Student: The target is the helicase helix-turn-helix domain-containing protein of Desmophyllum pertusum: MAAARSVREGKISRPEEQTEKRSVSSKQHLLKLYGKRTESNQKLRAVDSFDKGMDLADIARELCVQRPTVEVYLIDGLGAGKEVDHNRLGNQLDVTEDHFLLLQAELSLKSRLREVKQSCPDFTYNQIRFVLACLIRDPEV

The starting design is a 90-residue minibinder: MSVEDLSPEEKKRRFRRLKRKYKRIFERYKREKDLERMKRAIREFLREAKEELGINYMGAFDENEEDVDDLFENALMLFDMIEEDIDALQ

This is the structural model for those sequences.
Amino acid sequence: MAAARSVREGKISRPEEQTEKRSVSSKQHLLKLYGKRTESNQKLRAVDSFDKGMDLADIARELCVQRPTVEVYLIDGLGAGKEVDHNRLGNQLDVTEDHFLLLQAELSLKSRLREVKQSCPDFTYNQIRFVLACLIRDPEV
Amino acid sequence: MSVEDLSPEEKKRRFRRLKRKYKRIFERYKREKDLERMKRAIREFLREAKEELGINYMGAFDENEEDVDDLFENALMLFDMIEEDIDALQ
Repeated sequence: MAAARSVREGKISRPEEQTEKRSVSSKQHLLKLYGKRTESNQKLRAVDSFDKGMDLADIARELCVQRPTVEVYLIDGLGAGKEVDHNRLGNQLDVTEDHFLLLQAELSLKSRLREVKQSCPDFTYNQIRFVLACLIRDPEV
Repeated sequence: MSVEDLSPEEKKRRFRRLKRKYKRIFERYKREKDLERMKRAIREFLREAKEELGINYMGAFDENEEDVDDLFENALMLFDMIEEDIDALQ
């Protein structure tokens, strides 16, 4: 029933199978850390304005909120699957590639965001949550 | 005028008052294992933080928590996140 049916095509090779299994397990862990986020009109406006090219300071002025609130809105949009340019957002959050890899490793090992923060006290929670949002959107990371 | 006109020092004083008030409430509901009152209290804290500090962290509140001890830890995380944001304004 098994091996000789290579007619199955190489697209379903063993690496893809192993990756899917690992990704589902890792994804469940990351989704538990991510939690559930509420939707709001302000969050949708922030995402739309960012997509149109406004930077965080301009969005904060437009919405009459502080910049960290805009950061939360955009990170929540990113994690929810909305059109948020993660490279642009990461740059404005000062998250480098090296930062991303470090936080990714910690997020994979810890059960709560406070534990990641305790291990990496120099990072803000928004930087940590940004990396988490990116990871839940990317099944291969 | 608005919360936008507050100095970082005034925001920090307001935050300390809010944290003191709500930490007591959260500790009570943790002891009582009152999950639903804890969730309501956290939402109330976040609403007051938005009104008094201009910081809206409603999106960071994890409503899927079914364990009051984990929910309490998330509330402590929210305190830390808001304080970090106020400190970053300086």

Where do they meet?

Tutor: Every structure and binding effect here is computed, not measured. A binder loop meets the target's Lys36 and Thr69, while binder helix 3 lies against target Pro68, Leu113, Arg114, Lys117 and Tyr125.

Student: What does the first trial, D62N/E73D, do?

Tutor: The binder's loop residue Asp62 grazes target Lys36 and Arg37, and its Glu73, on helix 3, grazes target Arg112 and Arg114. Predicted binding is stronger, so this becomes the running best. Asn62 hydrogen-bonds to Arg37, while Asp73 rests against Arg112 and forms a salt bridge with Arg114. The shorter acid may place its charge better, though either substitution could be responsible.

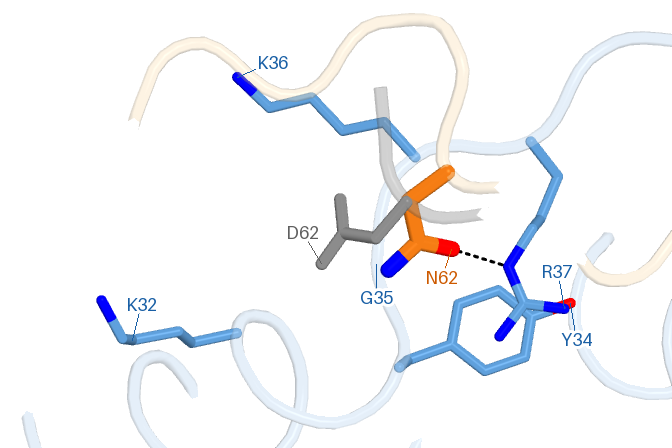
D62N, with the old side chain gray, the new one orange, and target residues including Lys36 and Arg37 blue. In every panel, a dashed line is a polar contact in that particular model; the text follows the consensus of the predictions, so the two can differ.

Student: What about D85E, on helix 3?

Tutor: Binder Asp85 sits against target Pro68. Predicted binding is essentially unchanged, and the running best stands. Glu85 reaches target Gln66 instead, perhaps an even trade.

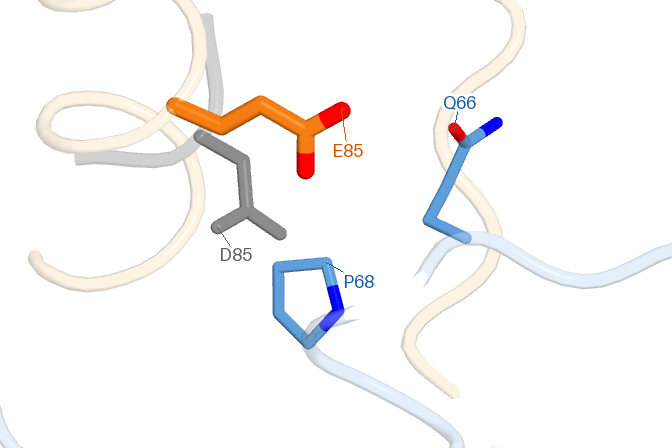
D85E beside target Gln66 and Pro68.

Student: And N64D/M77I?

Tutor: The binder's loop residue Asn64 touches target Lys36, and its Met77, on helix 3, touches target Leu113, Arg114 and Tyr125. The pair is about level by the score and is not kept. Both replacements retain those partners, which may explain the tolerance.

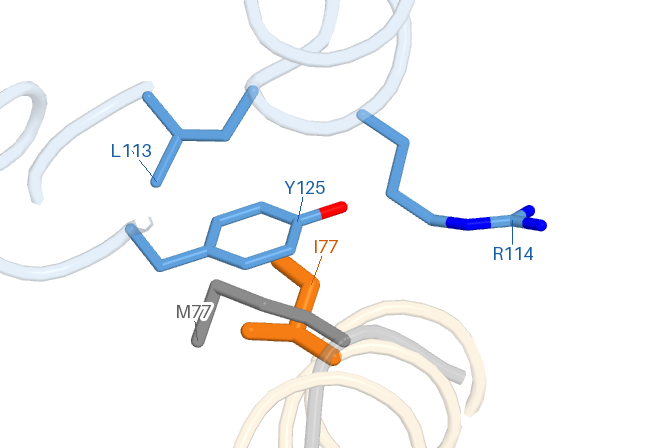
M77I with target Leu113, Arg114 and Tyr125.

Student: How does Y57D/L76G fare?

Tutor: The binder's Tyr57, in the loop, lies against target Pro68 and Val72, and its Leu76 against target Arg114. Predicted binding is weaker. Asp57 pairs with target Lys43, while Gly76 hardly reaches Arg114. Lost packing probably outweighs the new salt bridge, and glycine may also loosen helix 3.

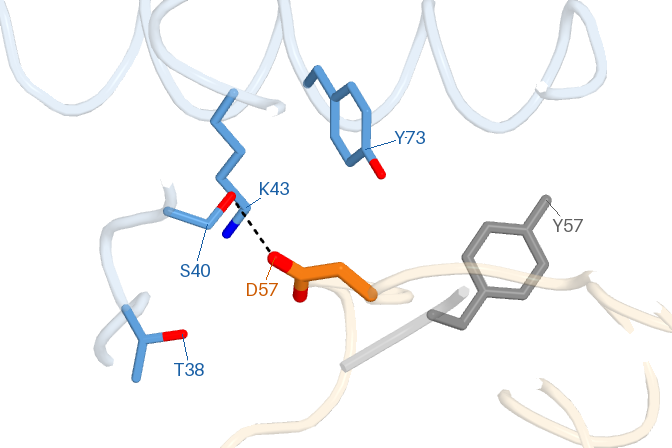
Y57D near target Lys43 and Tyr73, with the old binder laid onto the new pose.

Student: What happens with D70N/M77W?

Tutor: On binder helix 3, Asp70 forms salt bridges with target Lys32 and Arg112, and Met77 meets target Leu113, Arg114 and Tyr125. This variant is inferior by the score. The pose shifts, Asn70 only brushes Arg112, and Trp77 leans on target Tyr125 and Arg129. Lost charge, added bulk or both could be the cause.

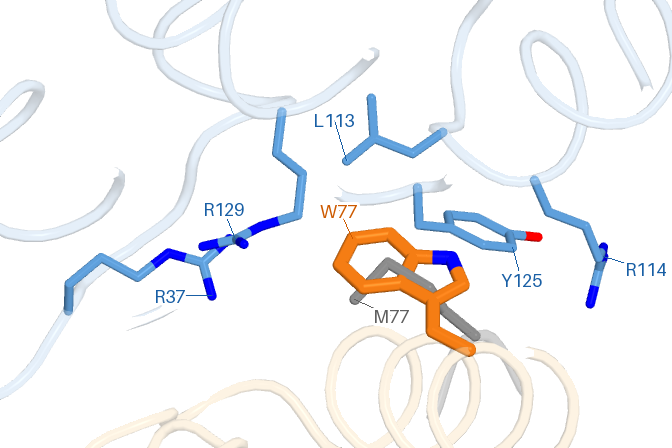
M77W with target Leu113, Arg114, Tyr125 and Arg129.

Student: And N62E/N64D?

Tutor: Binder Asn62 hydrogen-bonds to target Arg37, and binder Asn64 touches target Lys36. The result is weaker predicted binding. Both new acids touch Lys36 and Glu62 bonds to Arg37's backbone, but binder Asp70 loses its bridge to target Lys32. Acids near basic residues apparently need not help, as neither forms a salt bridge.

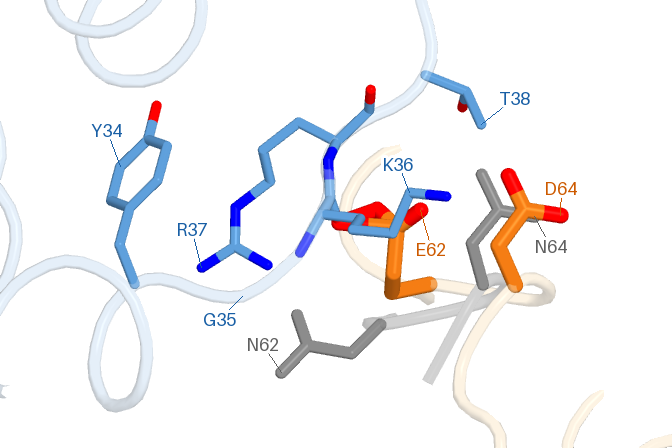
N62E/N64D beside target Lys36, Arg37 and Thr38.

Student: What does D73N do?

Tutor: Binder Asp73 contacts target Arg112 and pairs with target Arg114. Predicted binding weakens. Asn73 keeps the Arg112 contact but loses the salt bridge, and hydrogen bonds to target Arg37 and Tyr125 disappear elsewhere. Since the two side chains are nearly the same size, charge is the likely difference.

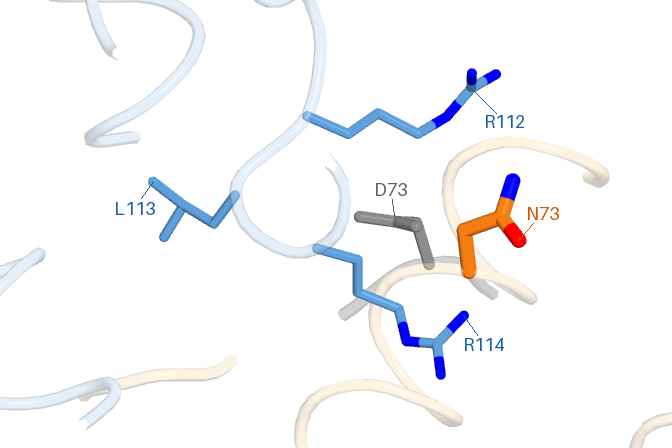
D73N with target Arg112, Leu113 and Arg114.

Student: How about M77I/E84Y?

Tutor: Binder Met77 rests on target Leu113, Arg114 and Tyr125. Further along helix 3, Glu84 pairs with target Lys117 and touches target Thr124. The variant is far inferior by the score. Its placement is too uncertain for contacts to be read. M77I was tolerated in an earlier pair, so suspicion falls on losing the acid, though E84Y is not tested alone.

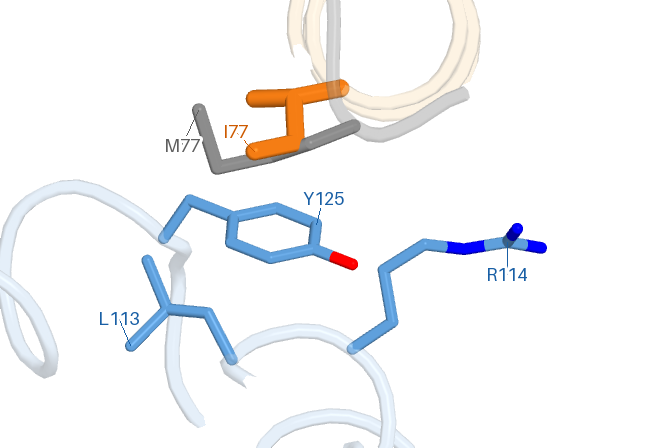
M77I shown with target Leu113, Arg114 and Tyr125.

Student: And I55M?

Tutor: Binder Ile55, in the loop, only skims target Gln66. Predicted binding is much stronger, giving a new running best. Met55 settles against Gln66, and binder Asn56 gains contact with target Val65 and hydrogen bonds to the backbones of target Cys64 and Gln66. The flexible, unbranched methionine probably lets the two loops fit together, outweighing lost bonds to target Arg37 and Lys32.

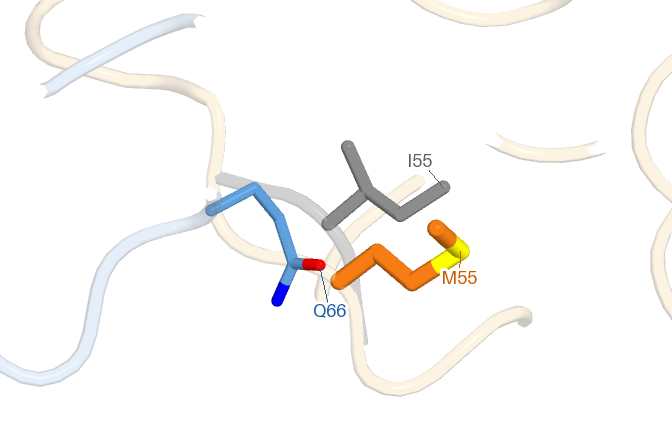
I55M beside target Gln66, with the old binder laid onto the new pose.

Student: What comes of A60G?

Tutor: Binder Ala60, also in the loop, lightly touches target Thr69 and Val72. Predicted binding is much weaker. Gly60 touches them just as lightly, so contacts don't explain it. Glycine may make the loop too mobile.

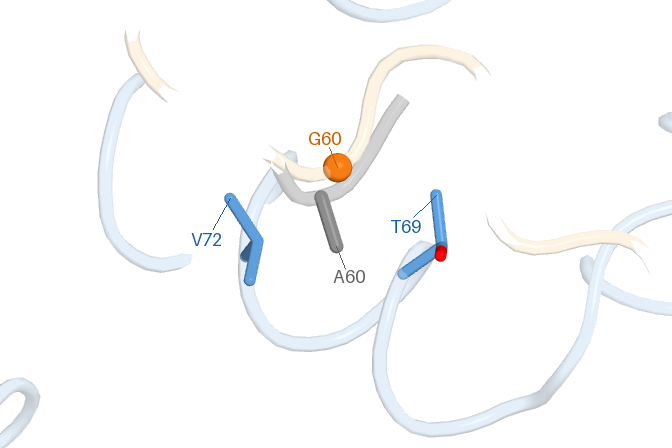
A60G with target Thr69 and Val72.

Student: What does D85E do on this running best?

Tutor: Binder Asp85 still lies against target Pro68. This time the substitution is far inferior by the score. Glu85 again moves to target Gln66, and binder Asn56 loses its backbone hydrogen bond there. The longer acid may disturb a pairing that the earlier design lacked.

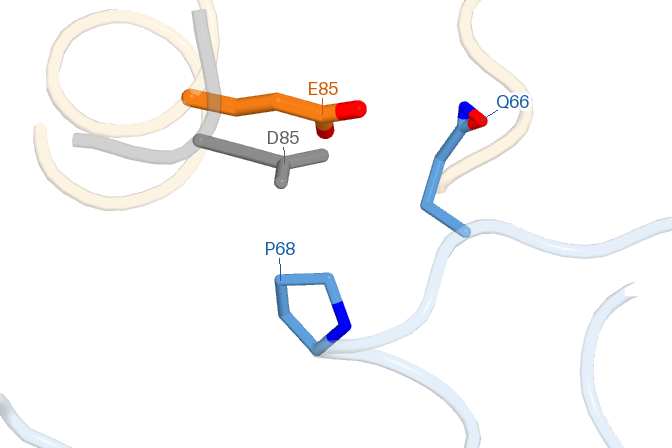
D85E with target Gln66 and Pro68.

Student: And Y57F/A60G?

Tutor: Binder Tyr57 rests on target Gln66 and Pro68, and binder Ala60 grazes target Thr69 and Val72. Predicted binding comes out weaker. Both replacements keep those contacts, and binder Met81 gains target Val72, so contacts offer no explanation. Glycine is the likelier cause, given its effect alone.

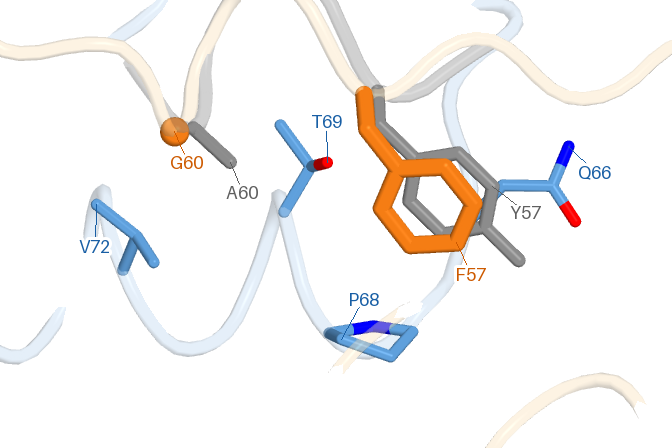
Y57F/A60G with target Gln66, Pro68, Thr69 and Val72.

Student: How about Y57F/L71A?

Tutor: Binder Tyr57 touches target Gln66 and Pro68, while Leu71, on binder helix 3, has no lasting target contact. The pair is superior by the score and becomes the running best. Phe57 keeps both partners, and Ala71 gains none. Elsewhere, binder Glu66 forms a salt bridge with target Lys36, and binder Asp85 hydrogen-bonds to target Gln66. The tyrosine hydroxyl seems dispensable, but neither substitution can take sole credit.

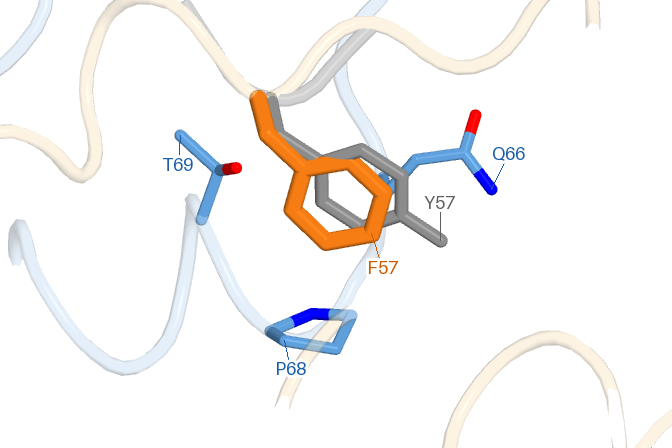
Y57F with target Gln66, Pro68 and Thr69.

Student: What happens with N56D/D73Q?

Tutor: Binder Asn56 holds target Cys64, Val65, Gln66 and Thr69, and binder Asp73 has salt bridges to target Arg112 and Arg114. Predicted binding is far weaker. Asp56 keeps Thr69 but trades the rest for target Tyr73, while Gln73 touches Arg112 and hydrogen-bonds to Arg114. Losing the loop pairing and losing the bridges probably both matter.

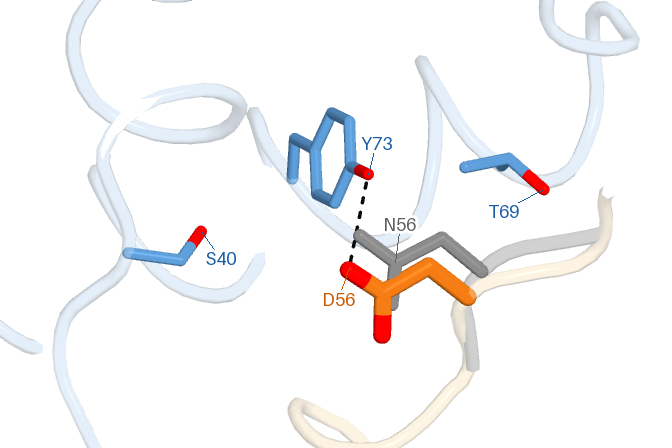
N56D near target Ser40, Thr69 and Tyr73, with the old binder laid onto the new pose.

Student: And D73N/M77I?

Tutor: Binder Asp73 pairs with those two target arginines, and binder Met77 lies on target Tyr125. By the score, this is inferior. Asn73 scarcely reaches either arginine, while Ile77 touches target Arg114 and Tyr125. The missing charge is the likely cost, as with D73N alone.

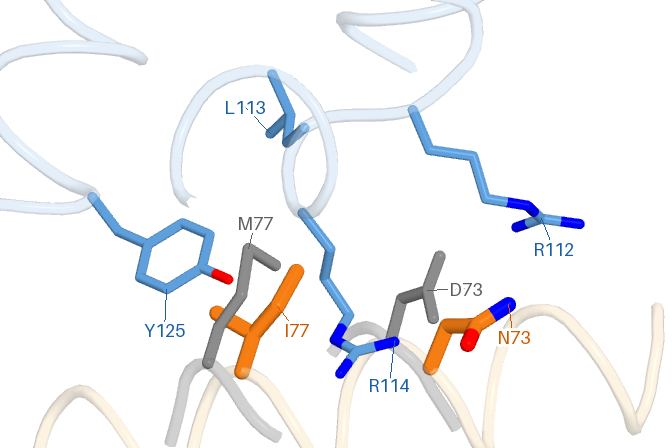
D73N/M77I with target Arg112, Arg114 and Tyr125.

Student: How does F57L/D80Y fare?

Tutor: Binder Phe57 meets target Gln66 and Pro68, and Asp80, on binder helix 3, meets target Tyr125. The pair gives weaker predicted binding. Leu57 loses Pro68, while Tyr80 keeps Tyr125 and adds target Lys117. Leucine may cover the proline less well than a ring, or removing an acid near basic residues may hurt.

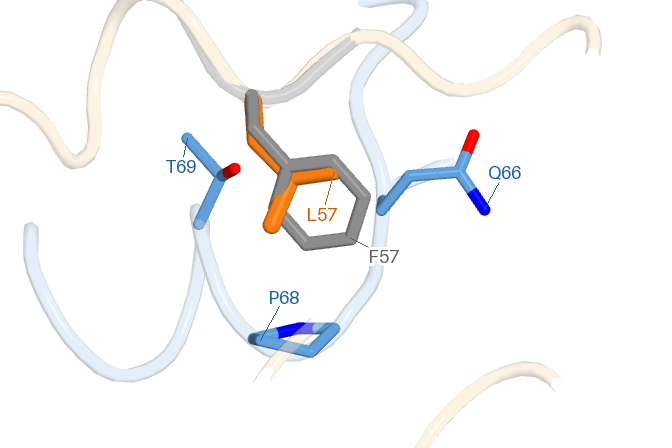
F57L with target Gln66, Pro68 and Thr69.

Student: What about G54F?

Tutor: Binder Gly54, in the loop, just brushes target Gln66. Predicted binding is much weaker. No reliable pose emerges, so any reason is tentative: the loop may need a backbone shape that glycine allows, or lack room for a ring.

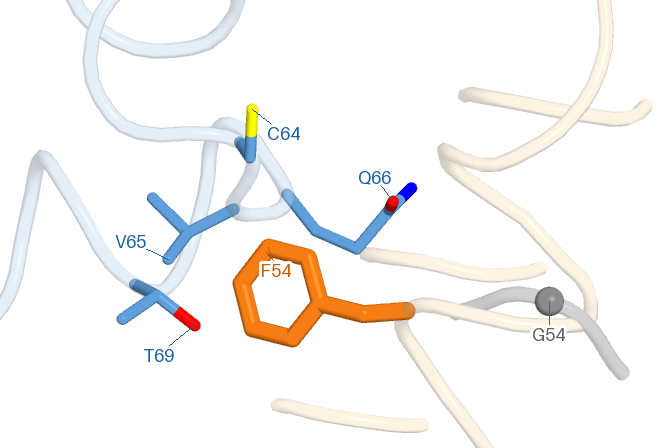
G54F near target Cys64, Val65, Gln66 and Thr69, with the variant laid onto the earlier design's pose.

Student: Which design is best overall?

Tutor: The one carrying I55M/Y57F/D62N/L71A/E73D, with a confidently modelled interface and much stronger predicted binding than the start: MSVEDLSPEEKKRRFRRLKRKYKRIFERYKREKDLERMKRAIREFLREAKEELGMNFMGAFNENEEDVDDAFDNALMLFDMIEEDIDALQ

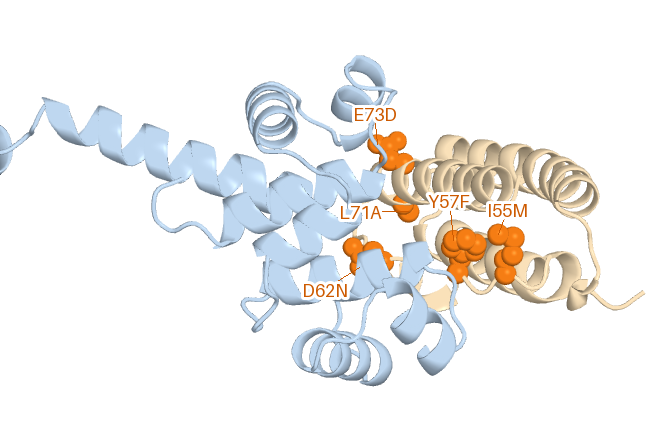
The final complex, with the target pale blue, the binder pale orange and side chains that differ from the start as orange spheres.

Student: So what does this target want from a binder?

Tutor: The predictions favor a binder loop fitted closely along target Cys64 to Thr69. That means methionine at 55 against target Gln66, asparagine at 56 bonding to the target backbone, and an aromatic ring at 57 on target Pro68, with the binder's Gly54 and Ala60 retained. Further along, binder Asn62, Asn64 and Glu66 supply polar contacts around target Lys36 and Arg37.

On binder helix 3, they favor acids facing the target's basic residues. The clearest case is Asp73 against target Arg112 and Arg114, while the evidence for Asp70 against target Arg112 and Glu84 against target Lys117 comes only from paired substitutions. Binder Met77 and Met81 add medium-sized hydrophobic contacts with target Tyr125 and Pro68.

The predictions argue against a bulky ring at binder position 54, glycine at 60, a neutral amide at 73, and glutamate at 85 once the loops are paired. Less certainly, they disfavor acids at 56 and 57 and large aromatics at 77, 80 and 84.